Side chains at the interface of a minibinder and a phage Cro-like repressor

How does a small protein grip a surface that mixes nonpolar side chains with hydroxyls, charges and exposed backbone? It has to cover the greasy parts while finding partners for any polar groups it takes out of water. That is the problem posed by our target, a phage Cro-like repressor from Lactobacillaceae.

Target sequence: MPKINLSFIKKRRQSLGLNQSEMAKRLGMSSKSNYSRYETGIYTFDSTHVPLLAAALKVSMDSLYTRKVSNLETLSNIPAQREEAVK

Starting binder, 67 residues: SNLTLEKELRMNQANLRYVKKHYASHPPKMYKAFLRWFRNEIKSLKKQLRVEYKATGRKPSPAFLLQ

Co-folded model of the target and the binder:
């Protein structure tokens, strides 16, 4: 499985004004501390988290990964990210 | 802004397709929950866009017309 881009997740969360407690609620996690372990890389997000992350951060699921597996070989011609309103 | 709503609609439609393609082998309860989440988002966005289209008089986008 390609790696989840933790830096992007943190930056996107902050740009939306969402704190870690709110993220925990949206992902069905028991606490802010539980979420924090995922965002800092102590725990690894798995495939079941990806749809929930995309929903909470208002991004495509593809944009959550660090890079395309083999540049253009297996991916559609979708640009890496189409985040026009991110600030 | 209308740009934000139409972009969010396309994004959620793409995510719904992604779930259908890659998550069908997950436990049925989880798979159905993911489908319901993105379907509800699409329904909510179309409701908001319907108001925007009436207010502006612009024709609905192809993404809005998809079922």
């Amino acid at each position: 499985m390609p790696k989840i881009n933790l830096s992007f997740i943190k930056k996107r969360r902050q740009s939306l004004g969402l704190n870690q407690s709110e993220m925990a609620k949206r992902l069905g996690m028991s606490s802010k501390s539980n979420y924090s372990r995922y965002e800092t890389g102590i725990y690894t997000f798995d495939s079941t988290h990806v749809p929930l992350l995309a929903a909470a951060l208002k991004v495509s699921m593809d944009s959550l990964y660090t890079r395309k597996v083999s540049n253009l070989e297996t991916l559609s011609n979708i640009p890496a990210q189409r985040e026009e309103a991110v600030k | 802004s209308n740009l934000t709503l139409e972009k969010e609609l396309r994004m959620n439609q793409a995510n719904l397709r992604y779930v259908k393609k890659h998550y069908a082998s997950h436990p049925p309860k989880m798979y159905k929950a993911f489908l319901r989440w993105f379907r509800n988002e699409i329904k909510s966005l179309k409701k908001q866009l319907r108001v925007e289209y009436k207010a502006t008089g612009r024709k609905p986008s192809p993404a809005f017309l998809l079922q």

Every structure and outcome here is computed by a predictive model, and none is measured at the bench.

1. We begin with N to M at position 15, in the binder's first helix. N15 hydrogen-bonds to the backbone of target V59 and M61 and lies against S60 and M61. What verdict would you give this edit? Prediction: Unfavourable; binding goes far down. The model cannot place the variant reliably, probably because methionine has no amide to pair with that backbone.

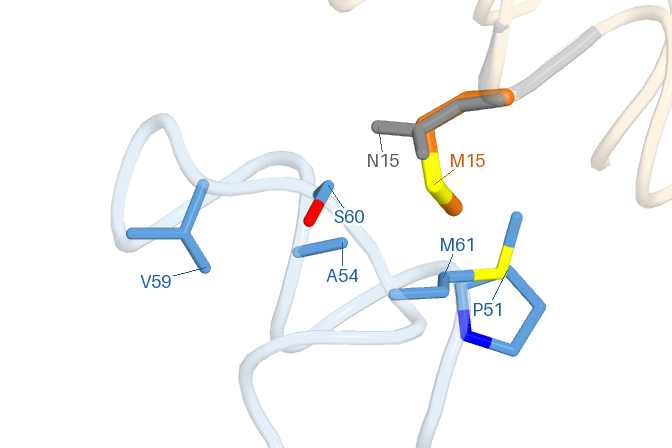
N to M at position 15, laid onto the earlier pose, with the old side chain gray, the new one orange and target residues, including V59, S60 and M61, blue. In every panel, a dashed line is a polar contact in that particular model; the text counts only contacts that most of the models share.

2. In the second helix, binder F38 rests on target P51 and M61. Does F to V at position 38 reduce affinity? Prediction: Yes, affinity seems to decrease. No dependable complex emerges, and valine may be too short to span the gap the ring fills.

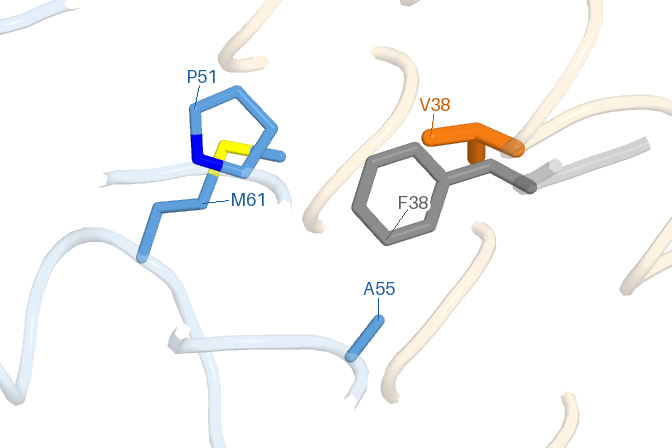
F to V at position 38, with target P51, A55 and M61.

3. This round pairs F to P at position 34 with F to I at position 38. Binder F34 covers target T48, P51 and L52, while F38 meets P51 and M61. What is the net effect? Prediction: A large net loss in binding. The binder's placement becomes uncertain. Two rings are gone and proline may distort the helix, but we cannot divide the blame between the edits.

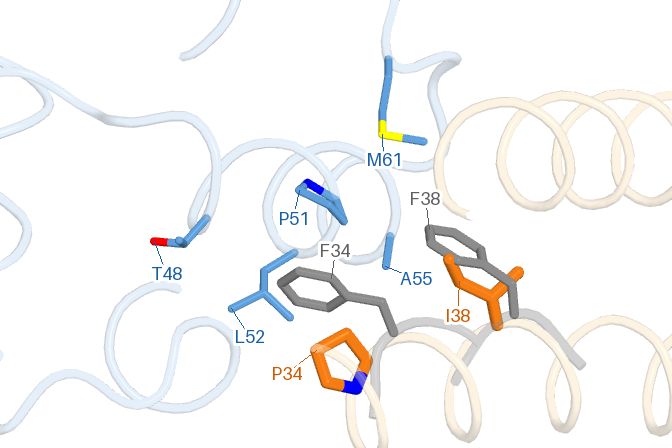
F to P at position 34 and F to I at position 38, laid onto the earlier pose, with target T48, P51, L52 and M61.

4. Now take F to I at position 34 alone, replacing the ring over target T48, P51 and L52. Weaker or stronger? Prediction: Weaker. The model settles on no clear arrangement. Isoleucine is also nonpolar, so the ring's breadth or shape probably matters.

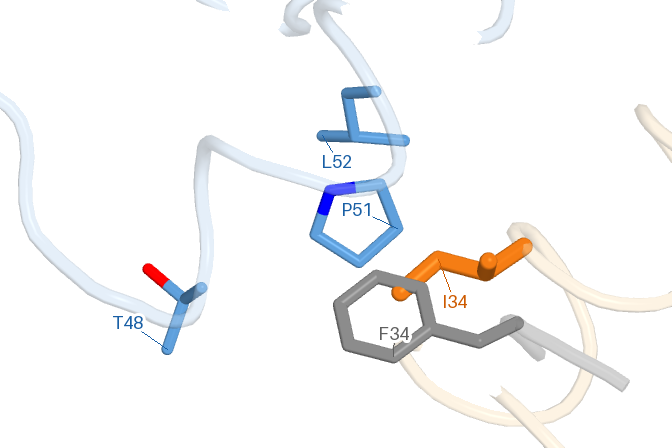
F to I at position 34, with target T48, P51 and L52.

5. Binder Y18, in the first helix, leans on target M61 and D62. After Y to F at position 18, does the binder attach better? Prediction: No, about as before. The pose shifts, and the ring keeps both neighbours while adding target V69. The hydroxyl looks dispensable, but with no gain the edit is not carried forward.

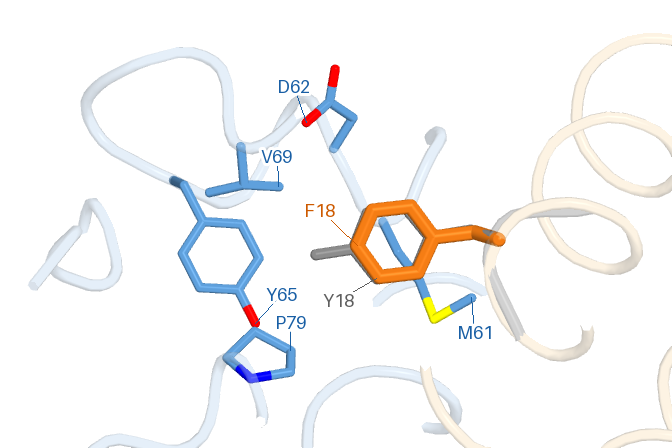
Y to F at position 18, the old binder laid onto the new pose, with target M61, D62 and V69.

6. Consider F to L at position 38, where the ring touches target P51 and M61. What is your verdict? Prediction: Unfavourable; binding drops sharply. With no trustworthy pose, we can only infer that leucine poorly imitates a flat ring. The contacts do not explain why it costs more than valine.

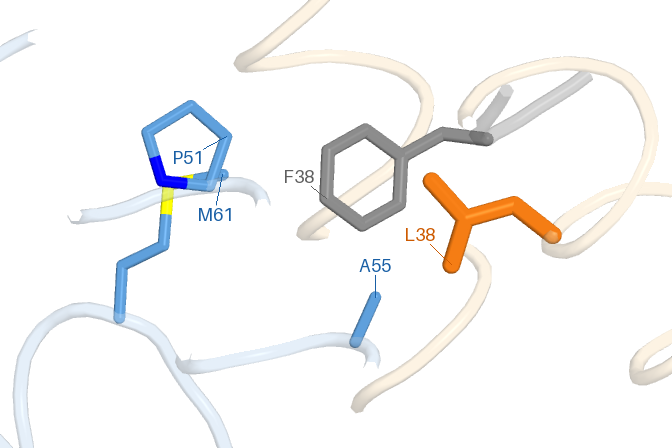
F to L at position 38, with target P51, A55 and M61.

7. Next come K to R at position 7 and Y to E at position 23. Binder K7, in the first helix, has no lasting target contact; Y23, in a loop, hydrogen-bonds to the backbone of target S47 and rests against S47 and P51. Does the pair reduce affinity? Prediction: Yes, affinity seems to fall steeply. The complex is no longer well defined. Trading a contacting ring for a charge is the likelier cause, though neither edit is tested alone.

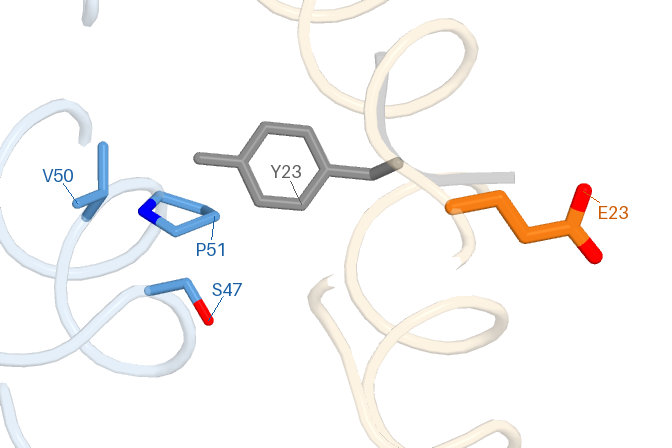
Y to E at position 23, with target S47, V50 and P51.

8. Return to the binder amide that bonds to the backbone of target V59 and M61. What is the net effect of N to H at position 15? Prediction: A large net loss in binding. The variant finds no convincing position. Histidine can donate and accept hydrogen bonds, but perhaps not with asparagine's geometry.

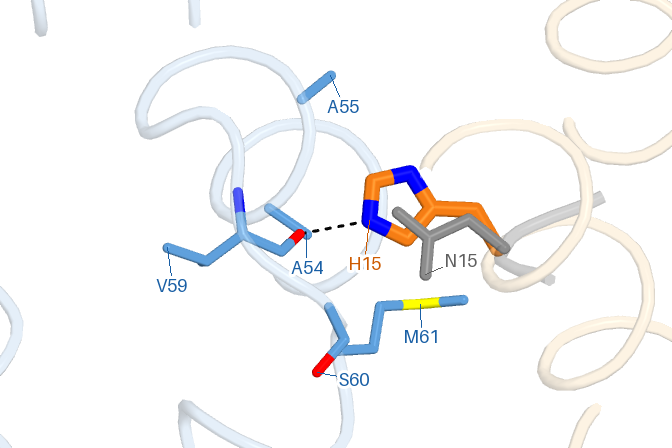
N to H at position 15, with target V59, S60 and M61.

9. N to Y at position 15 replaces that same backbone-bonding amide with a ring bearing a hydroxyl. Stronger or weaker? Prediction: Much weaker. No contacts can be assigned with confidence. Tyrosine is probably too bulky, and its polar group too far out, to reproduce those bonds.

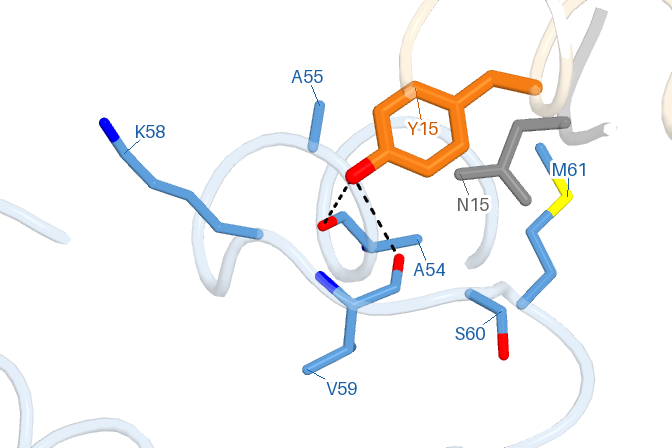
N to Y at position 15, with target K58, V59, S60 and M61.

10. Binder Y23 touches target S47 and P51 and bonds to the S47 backbone. Would you say the binder attaches better after Y to F at position 23? Prediction: No, it attaches less well. Its docking becomes doubtful. Only the hydroxyl is removed, which suggests that this hydrogen bond helps hold the loop to the target.

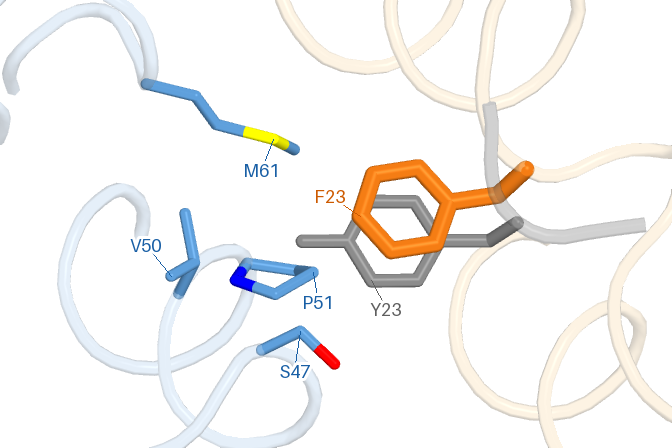
Y to F at position 23, with target S47, V50 and P51.

11. Take K to E at position 7, in the first helix, with R to G at position 58, in a binder loop. Neither old residue touches the target consistently. How would you judge the pair? Prediction: Favourable; binding goes up. The new residues make no steady contact either, so contacts do not explain the gain, and neither edit can claim it alone. Both are carried forward in the best design so far.

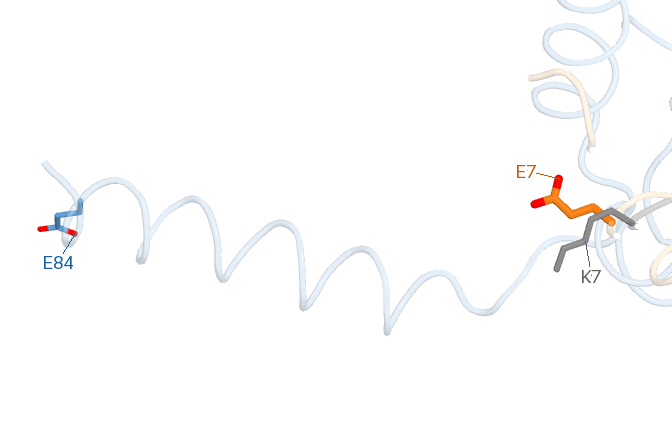
K to E at position 7, with target E84.

12. On this background, binder N15 still bonds to the backbone of target V59 and M61. Does N to W at position 15 reduce affinity? Prediction: Yes, affinity seems to decrease greatly. The model offers no reliable complex. As with methionine, histidine and tyrosine, a larger side chain apparently cannot do the work of the compact amide.

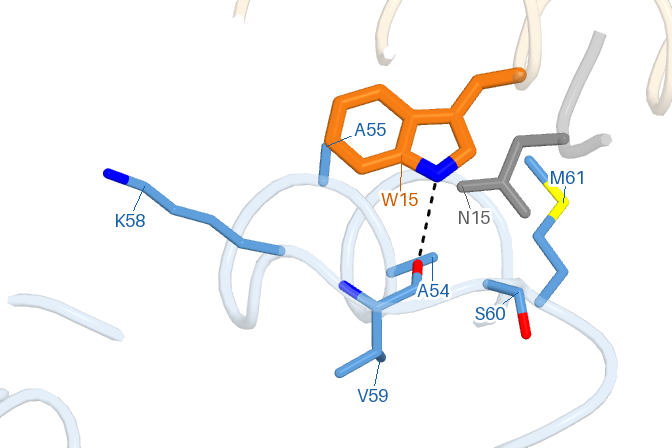
N to W at position 15, with target K58, V59, S60 and M61.

13. In the best design so far, binder F38 sits against target P51. What is the net effect of F to M at position 38? Prediction: A heavy net loss in binding. The pose is unresolved. A flexible chain joins valine and leucine in falling short, which strengthens the case for an aromatic ring.

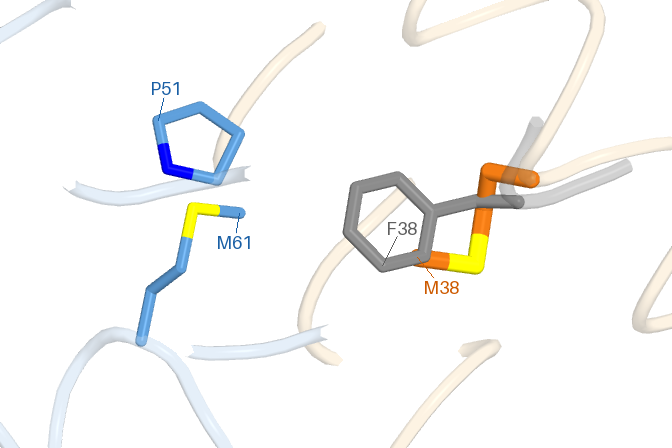
F to M at position 38, laid onto the earlier pose, with target P51 and M61.

14. This round combines Y to M at position 18 with Y to S at position 23. The first tyrosine contacts target M61 and D62; the second meets S47 and P51 and bonds to the S47 backbone. Weaker or stronger? Prediction: Far weaker. The binder cannot be positioned with any assurance. That fits the other losses involving position 23, although position 18 may contribute.

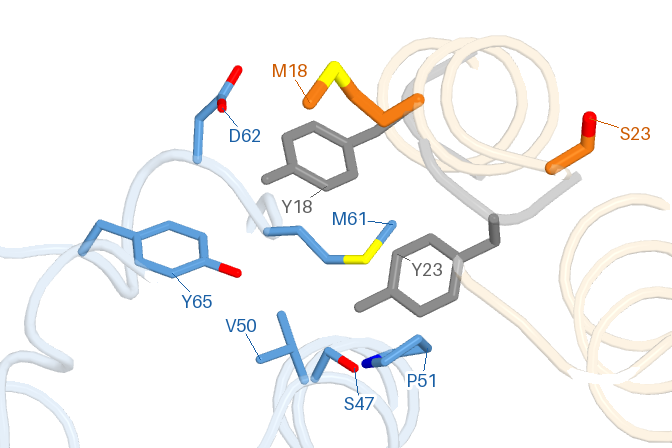
Y to M at position 18 and Y to S at position 23, laid onto the earlier pose, with target S47, P51, M61 and D62.

15. Binder M11, in the first helix, lies along target loop residues K58, V59 and S60. After M to W at position 11, does the binder attach better? Prediction: No, it attaches far less well. No clear binding mode remains, perhaps because the rigid indole crowds the loop.

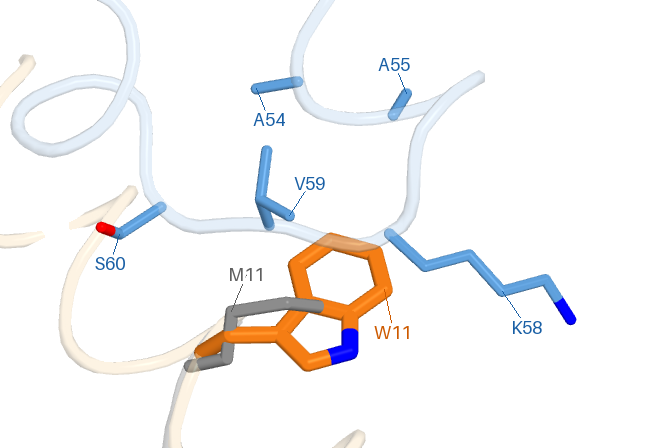
M to W at position 11, with target K58, V59 and S60.

16. Stay with that methionine beside target K58, V59 and S60. What verdict does M to I at position 11 deserve? Prediction: Favourable; binding rises. Binder I11 keeps target K58 and V59 but gives up S60, and binder F34 loses touch with target L52. Contacts alone do not explain the gain; a compact, less flexible nonpolar group may simply fit better. The edit joins the best design so far.

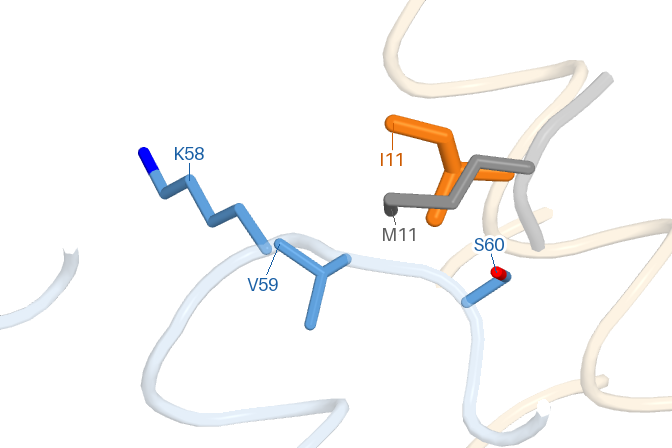
M to I at position 11, with target K58, V59 and S60.

17. Binder W37, in the second helix, now touches only target A55. Does W to M at position 37 reduce affinity? Prediction: No, affinity seems to increase greatly. M37 reaches target P51, L52 and A55, and binder F34 regains target L52. A slimmer, pliable side chain plausibly lets the helix settle onto this nonpolar patch. We carry the edit forward.

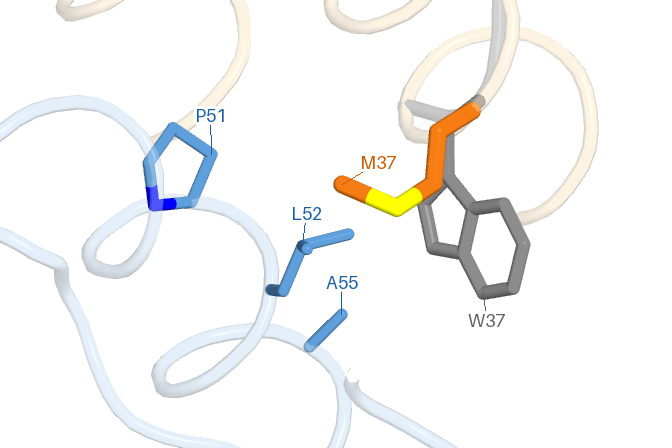
W to M at position 37, with target P51, L52 and A55.

18. Binder I11 rests against target K58 and V59. What is the net effect of I to D at position 11, which puts an acid near that lysine? Prediction: A net loss in binding. D11 touches target V59 and S60 and forms no salt bridge with K58. Binder L3 also loses target K58, and binder Y18 loses target D62. Partly burying a charge probably costs more than it repays, so isoleucine stays.

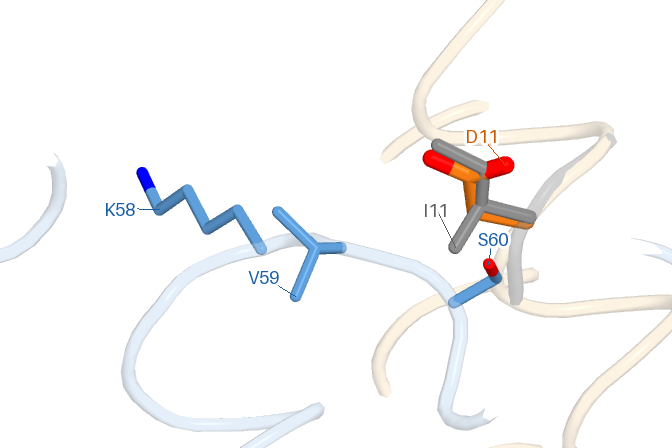
I to D at position 11, the old binder laid onto the new pose, with target K58, V59 and S60.

The best design overall comes from round 17 and is predicted to bind far better than the start. It carries K to E at position 7, M to I at position 11, W to M at position 37 and R to G at position 58.

Final sequence: SNLTLEEELRINQANLRYVKKHYASHPPKMYKAFLRMFRNEIKSLKKQLRVEYKATGGKPSPAFLLQ

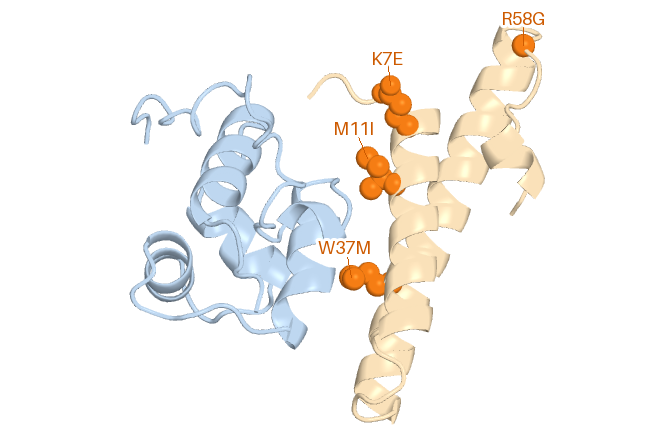
The final complex, with the target pale blue, the binder pale orange and the side chains that differ from the start as orange spheres.

So what does this target want? The predictions favour two polar anchors on its backbone: the amide of binder N15 at target V59 and M61, and the hydroxyl of binder Y23 at target S47. Over the patch around target P51, they favour phenylalanines at binder positions 34 and 38, with methionine rather than tryptophan at 37. Beside target K58 and V59, position 11 does best with compact, nonpolar isoleucine, while position 18 accepts tyrosine or phenylalanine. The modelled interface also has a salt bridge from binder E8 to target K58 and a hydrogen bond from binder H26 to target S47, though no round tests either.

And what should a binder avoid? The predictions argue against larger side chains at position 15, loss of the hydroxyl at 23, aliphatic substitutes for the rings at 34 and 38, and a bulky ring or an acid at 11.